# Tuning a nanobody against the putative RNase YutE

The target is YutE, a putative ribonuclease, and the sequence here may cover just one domain. The site is a helical surface formed mainly by a stretch near the N-terminus and another near the C-terminus.

Target: MYFVDRSKIEKTLGFFEHQLALFDSQTDWQSEIGELALQRIGHLLIECILDTGNDMIDGFIMRDPGSYDDIMDILVDEKVVTEKEGDELKKLIAYRKTLVQQYLLADSGELYRLIKAHQTALQDFPKRIRSYLETELGPVSAFK

Starting nanobody (VHH): EVQLVESGGGLVQAGGSLRLSCVASGITISNAFMAWYRQPPGNERDWVATIYGNVPAYADSVKGRFTVSRDNAKNTLYLQMNSLEPEDTATYYCWDFEDDIWGQGTLVTVSS

Backbone model:
Amino acid sequence: MYFVDRSKIEKTLGFFEHQLALFDSQTDWQSEIGELALQRIGHLLIECILDTGNDMIDGFIMRDPGSYDDIMDILVDEKVVTEKEGDELKKLIAYRKTLVQQYLLADSGELYRLIKAHQTALQDFPKRIRSYLETELGPVSAFK
Amino acid sequence: EVQLVESGGGLVQAGGSLRLSCVASGITISNAFMAWYRQPPGNERDWVATIYGNVPAYADSVKGRFTVSRDNAKNTLYLQMNSLEPEDTATYYCWDFEDDIWGQGTLVTVSS
């Protein structure tokens, strides 16, 4: 018995895609303002992944996560994302602690390289979510 | 009643151009977070472009070829599509973030 808020998930994915495209549209993040913008974009990418994951877990009545990493493990176990994608996304999610709790240690160059290294997994994440939703719940615009 | 109505689709040769329109009613789209998506035949809906305020963003596959814009006076969102390729064949949808409203779609077919 599923209660999935597809509207909320789709809004989160749309925002995520916009943030990822903003990241890709800029070539120089080295100014003081640029570094702050990159850190905020990275943080938003992480939050969107976690929020989407929680909404999937809650809506499909999956097991409860014990940590942020566990959210990705659950999505892998349920075959929402691949194991490789889950591992890559967890590496980005792990940087959340630095951005939130250890912000004096945040290194925008390191964050930039981390996002670039996993860019394909980030680009594919919305596609994996939408594919799972369509398979389990059917298309959004089936017939007129 | 909030509606989005897309138009401007059709058959075009590869290398050609089309401009899609999305006319909004029941809401004002100036400064709104709006998007274009497309669904190729037999495939899932793919993100194409967003615009939030005056800041556009584009999928890699359309960068440099497609331009999103809006006309506040006409309450209309546009997608200018240049250098079209057969892979751009899809039904194109306009989407409004605030209300989570989709249009009915407009079909674009690019022939080789």

All structures and binding outcomes here are computed, not measured. Numbering runs sequentially along each chain rather than following an antibody scheme. Every swap is in the binder, and each design is compared with the parent, meaning the best design so far.

## 1. A57D+W95E

It seems from the prediction that A57D+W95E binds less strongly than the starting nanobody. The swaps put acids in place of a CDR2 alanine and a CDR3 tryptophan. Neither sequence docks convincingly, so there are no reliable contacts to explain the drop. The start remains the parent.

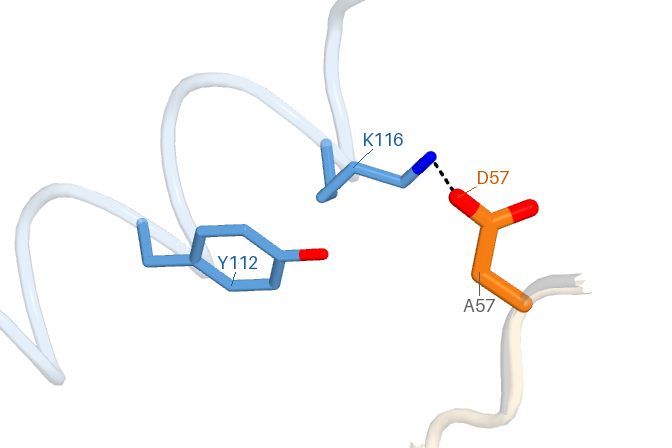
A57D near target Y112 and K116, with the old binder laid onto the new pose; old side chains are gray, new ones orange and target residues blue. Dashes in these pictures mark polar contacts in a single prediction; the text follows the consensus of the predictions, so the two can differ.

## 2. D100N

The D100N variant is predicted to gain a great deal of affinity. A well-defined complex appears, in which N100 of CDR3 hydrogen bonds to target S7, including its backbone, and rests against target K11. Asparagine is about the size of aspartate, but it is neutral and can donate hydrogen bonds, and either difference could be what helps. This becomes the parent.

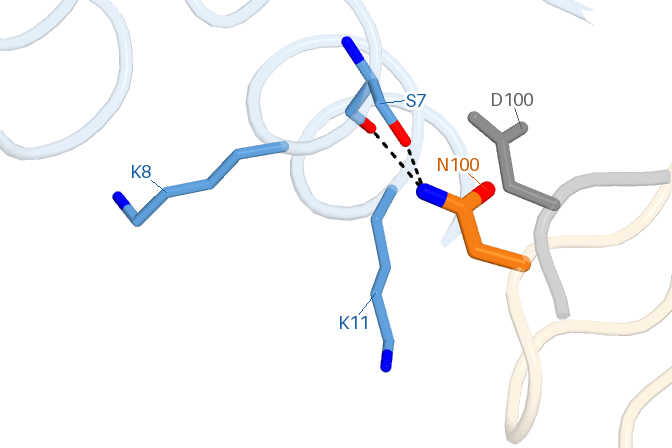
D100N with target S7, K8 and K11.

## 3. F97N

Quick pass on F97N: it seems to hurt modelled binding badly. In the parent, F97 of CDR3 lies against target K11 and F15, and its backbone hydrogen bonds to K11. With asparagine, the model cannot place the binder reliably. A small amide is probably a poor substitute for a ring covering a phenylalanine and the aliphatic stem of a lysine.

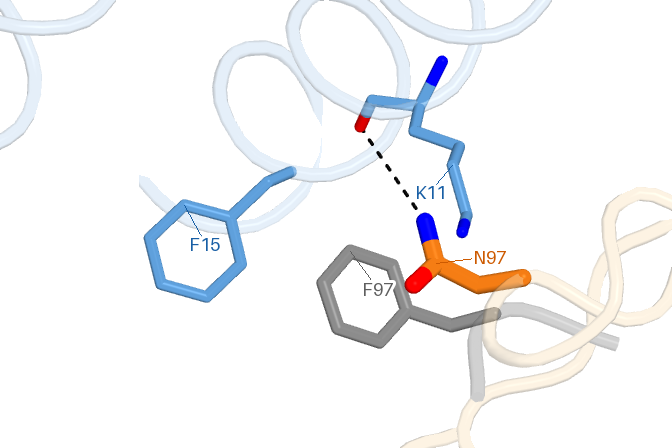
F97N with target K11 and F15.

## 4. T50L+N100L

For T50L+N100L, the computed verdict is strongly detrimental. The parent's T50, in CDR2, touches target H18 and hydrogen bonds to it, while N100 bonds to target S7. Leucine side chains can make none of these bonds, and the pose becomes uncertain. Either swap, or both, could be responsible.

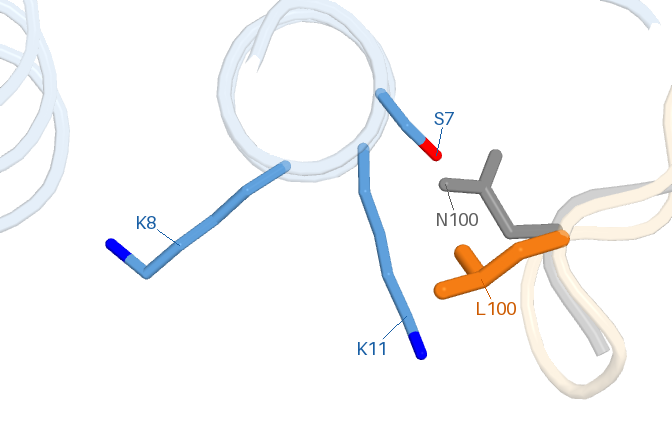
N100L, laid onto the parent's pose, with target S7, K8 and K11.

## 5. F33M+Y52N+A57K

With F33M+Y52N+A57K, predicted affinity falls sharply. In the parent, F33 of CDR1 contacts target F15 and H18, while in CDR2, Y52 touches H18 and A57 touches A21. The swaps remove two rings around the histidine and bring a charge to a nonpolar contact. No credible complex remains, and the three effects can't be separated.

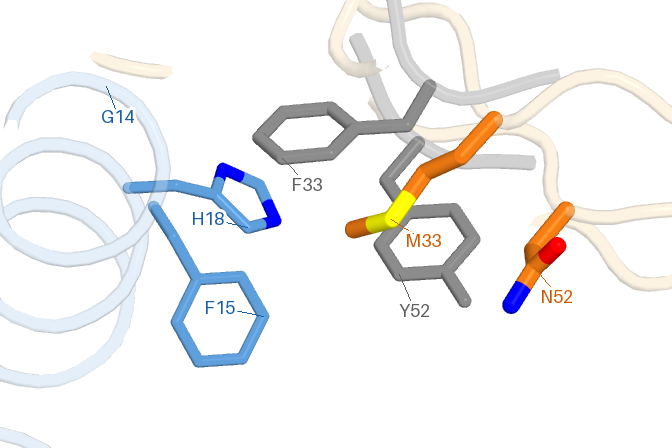
F33M and Y52N with target G14, F15 and H18.

## 6. T50D+A57K

The prediction for T50D+A57K is a badly impaired binder. Two small, neutral CDR2 residues that met target H18 and A21 become charged, and the docking is no longer dependable. Burying charges may be costly here, especially an aspartate near target E17, though neither swap is tested alone.

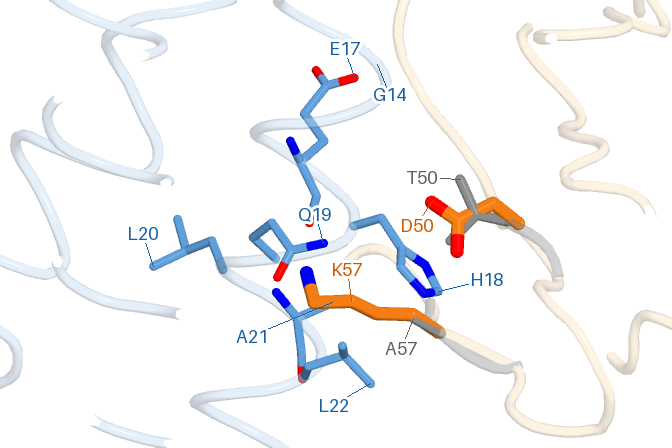
T50D and A57K, laid onto the parent's pose, with target E17, H18, A21 and their neighbours.

## 7. E98P

It seems that E98P binds far less strongly than the parent in the model. E98 of CDR3 hydrogen bonds to target K11 through its backbone, and the proline variant has no settled pose. Proline removes the backbone NH and restricts the chain's angles, so it plausibly disturbs the loop shape that presents residues 97 to 100.

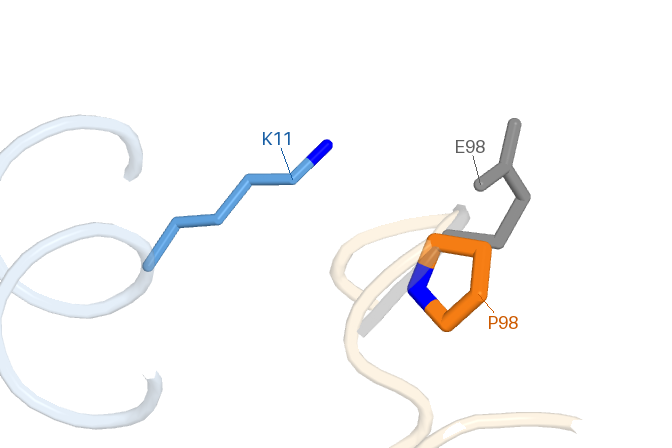
E98P, laid onto the parent's pose, with target K11.

## 8. W95S+E98D+N100Y

The W95S+E98D+N100Y variant is expected to keep roughly the parent's affinity. S95 gives up the tryptophan's contacts with target K11 and G14. D98 trades a backbone hydrogen bond for a salt bridge to K11, and Y100 leans on target S7 without the asparagine's hydrogen bonds.

Elsewhere, binder F33 shifts from H18 toward K11 and G14, F97 loses F15 and its bond to K11, and framework Y37 bonds to target R130. Gains and losses apparently cancel, which suggests that W95 and N100 are replaceable in the right company. The parent stays.

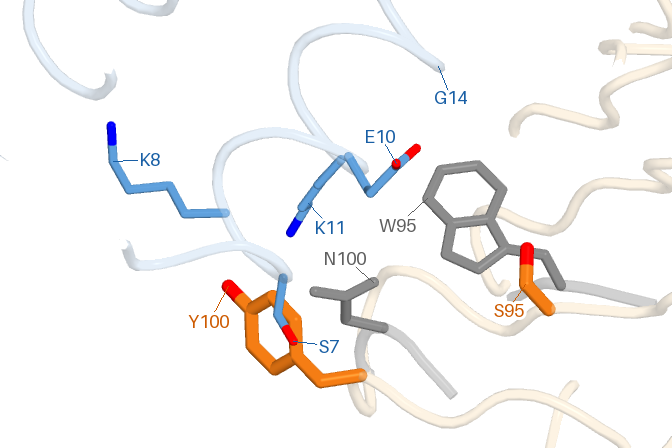
N100Y and W95S with target S7, K8, E10, K11 and G14.

## 9. T50Y

A first look at T50Y: it seems very harmful to predicted binding. The threonine's hydrogen bond and packing with target H18 give way to an unresolved pose. Tyrosine carries its hydroxyl much farther from the backbone, perhaps where this parent can't accommodate it, but there are no new contacts to check that against.

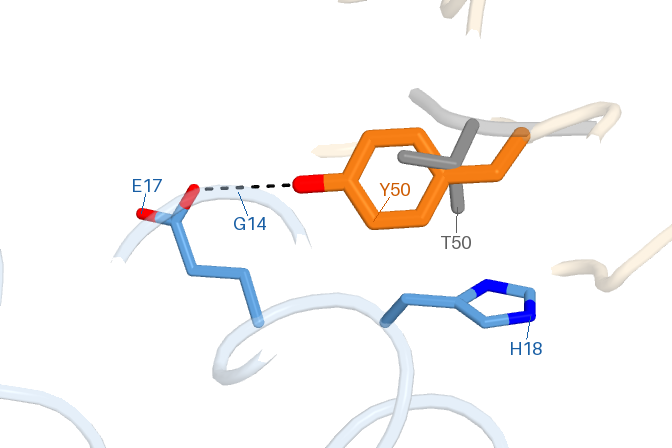
T50Y with target G14, E17 and H18.

## 10. F33H

The computed verdict on F33H is heavily detrimental. Histidine keeps a flat ring where phenylalanine met target F15 and H18, yet the binder no longer docks with any certainty. The likely lesson is that this spot prefers a nonpolar side chain, and a ring alone isn't enough.

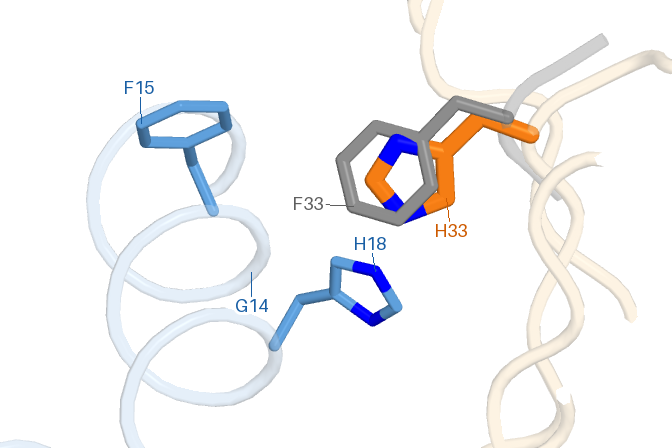
F33H with target G14, F15 and H18.

## 11. F97I

With F97I, affinity is expected to decrease steeply. Isoleucine still touches target K11, but loses F15 and the backbone hydrogen bond. Binder W95 and N100 also come off K11, and N100 loses its bond to the S7 backbone. New contacts from binder F33 to G14, Y37 to R130 and A57 to H18 don't compensate. Being hydrophobic appears insufficient at 97, where a ring's reach and flat face probably matter.

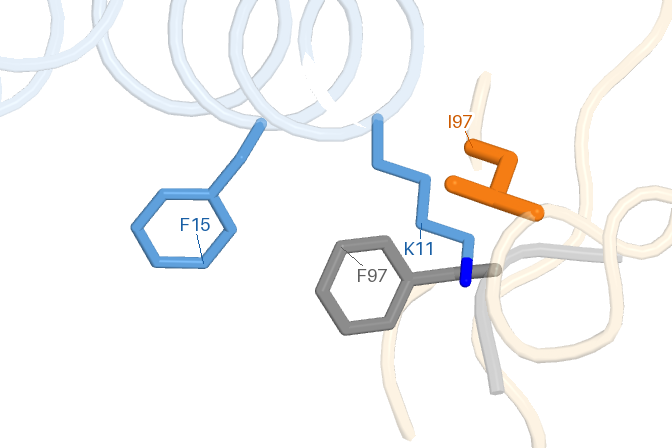
F97I with target K11 and F15.

## 12. F33P+F97Y+N100S

F33P+F97Y+N100S comes out as a much weaker binder in the prediction. Proline replaces the ring against target F15 and H18, tyrosine adds a hydroxyl beside K11 and F15, and serine shortens the side chain that reaches S7. The model finds no trustworthy arrangement, so no individual swap can be blamed.

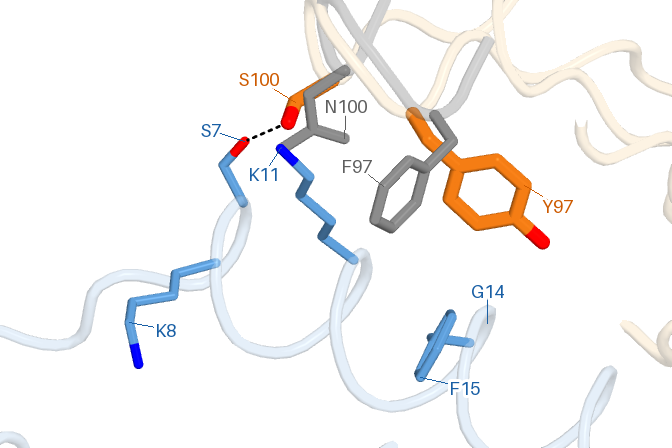
F97Y and N100S with target S7, K8, K11, G14 and F15.

## 13. F33L+A57L

It seems that F33L+A57L binds more strongly than the parent, as modelled. L57 keeps the alanine's contact with target A21 and extends to L22. L33 holds on to H18 but loses F15, and binder Y52 slips away from H18. Wider nonpolar coverage at 57 is a plausible source of the gain, though the swaps aren't isolated. Both carry forward in the new parent.

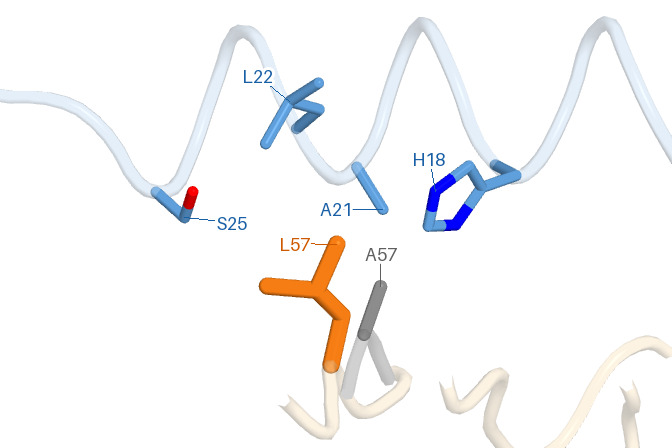
A57L with target H18, A21, L22 and S25.

## 14. L33F+T50F+F97Y

The L33F+T50F+F97Y variant is predicted to gain affinity. F50 gives up the hydrogen bond to target H18 but spreads across E17, H18 and A21. The restored F33 touches H18, and Y97 preserves the phenylalanine's contacts with K11 and F15. The backbone of framework R45 gains a bond to target R130, while binder W95 leaves K11 and binder D46 comes close to the like-charged target E17.

Broader packing at 50 may outweigh the lost bond. The contrast with T50Y could reflect the missing hydroxyl or the different neighbouring residues. This is the new parent.

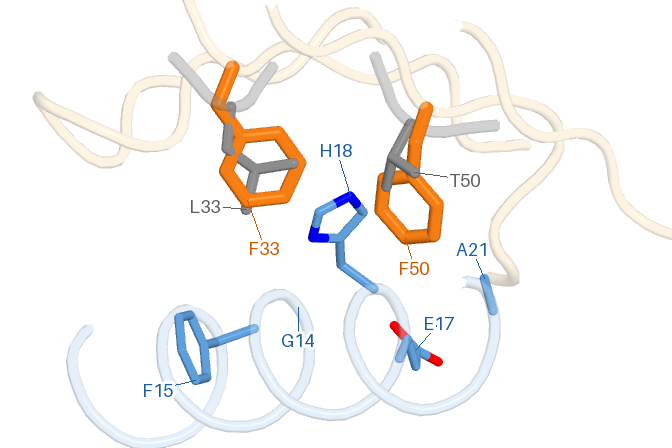
T50F and L33F with target G14, F15, E17, H18 and A21.

## 15. F33Y+Y52S+L57Y

Checking F33Y+Y52S+L57Y: it seems to hurt predicted binding severely. Y33 adds a hydrogen bond to target H18, and Y57 reaches S25 as well as A21 and L22. However, S52 loses the tyrosine's marginal touch on H18, binder F50 leaves A21, and the bond from binder R45 to target R130 disappears. The larger side chains may nudge the binder out of register, but the contacts don't fully explain so large a drop.

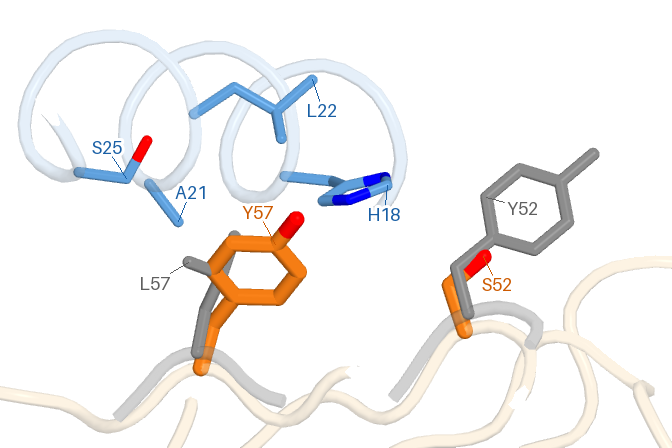
L57Y and Y52S with target H18, A21, L22 and S25.

## 16. F50T+Y97L+N100S

For F50T+Y97L+N100S, the modelled verdict is strongly detrimental. The swaps remove the ring over target E17, H18 and A21, remove the ring against K11 and F15, and shorten the partner of S7. No well-defined complex survives. This fits the earlier losses with nonaromatic residues at 97, without singling out that position.

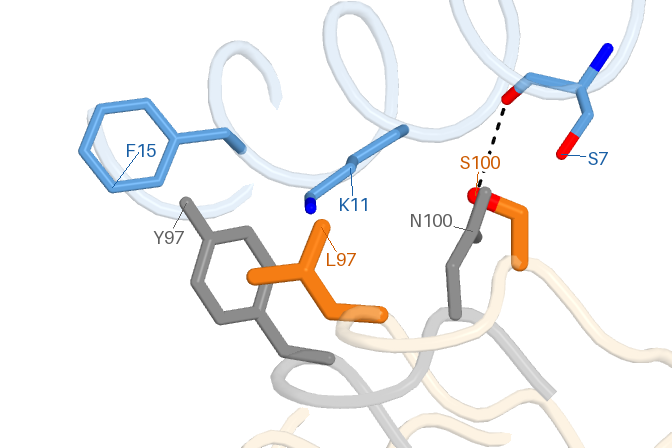
N100S and Y97L with target S7, K11 and F15.

## The resulting nanobody

The best design is number 14, which carries T50F+A57L+F97Y+D100N relative to the start. It has a confidently modelled interface and far better predicted binding.

Final sequence: EVQLVESGGGLVQAGGSLRLSCVASGITISNAFMAWYRQPPGNERDWVAFIYGNVPLYADSVKGRFTVSRDNAKNTLYLQMNSLEPEDTATYYCWDYEDNIWGQGTLVTVSS

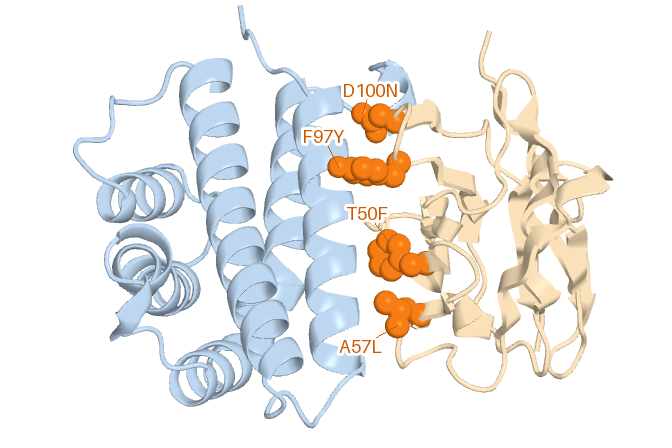
The final complex, with the target pale blue, the binder pale orange and side chains that differ from the start shown as orange spheres.

## What this target wants

The predictions favor a binder that covers the helix from target S7 to L22. In CDR3, they favor phenylalanine or tyrosine at 97 against K11 and F15, a backbone at 98 that can bond to K11, and asparagine at 100 beside S7. Tyrosine at 100 is tolerated in one combination.

Farther along, they favor nonpolar side chains: phenylalanine or leucine at 33 against target H18, phenylalanine at 50 across E17, H18 and A21, and leucine at 57 against A21 and L22. The support for F50 and L57 comes only from combined swaps. The framework contributes too, with binder Y37 bonding to E17, W47 lying on E17 and A21, and E44 and R45 engaging R130 and S131.

The predictions argue against asparagine or isoleucine at 97, proline at 98, aspartate at 100, histidine at 33 and, in the background tested, tyrosine at 50. Charges at 50 or 57 also look unfavorable, though they appear only alongside other swaps.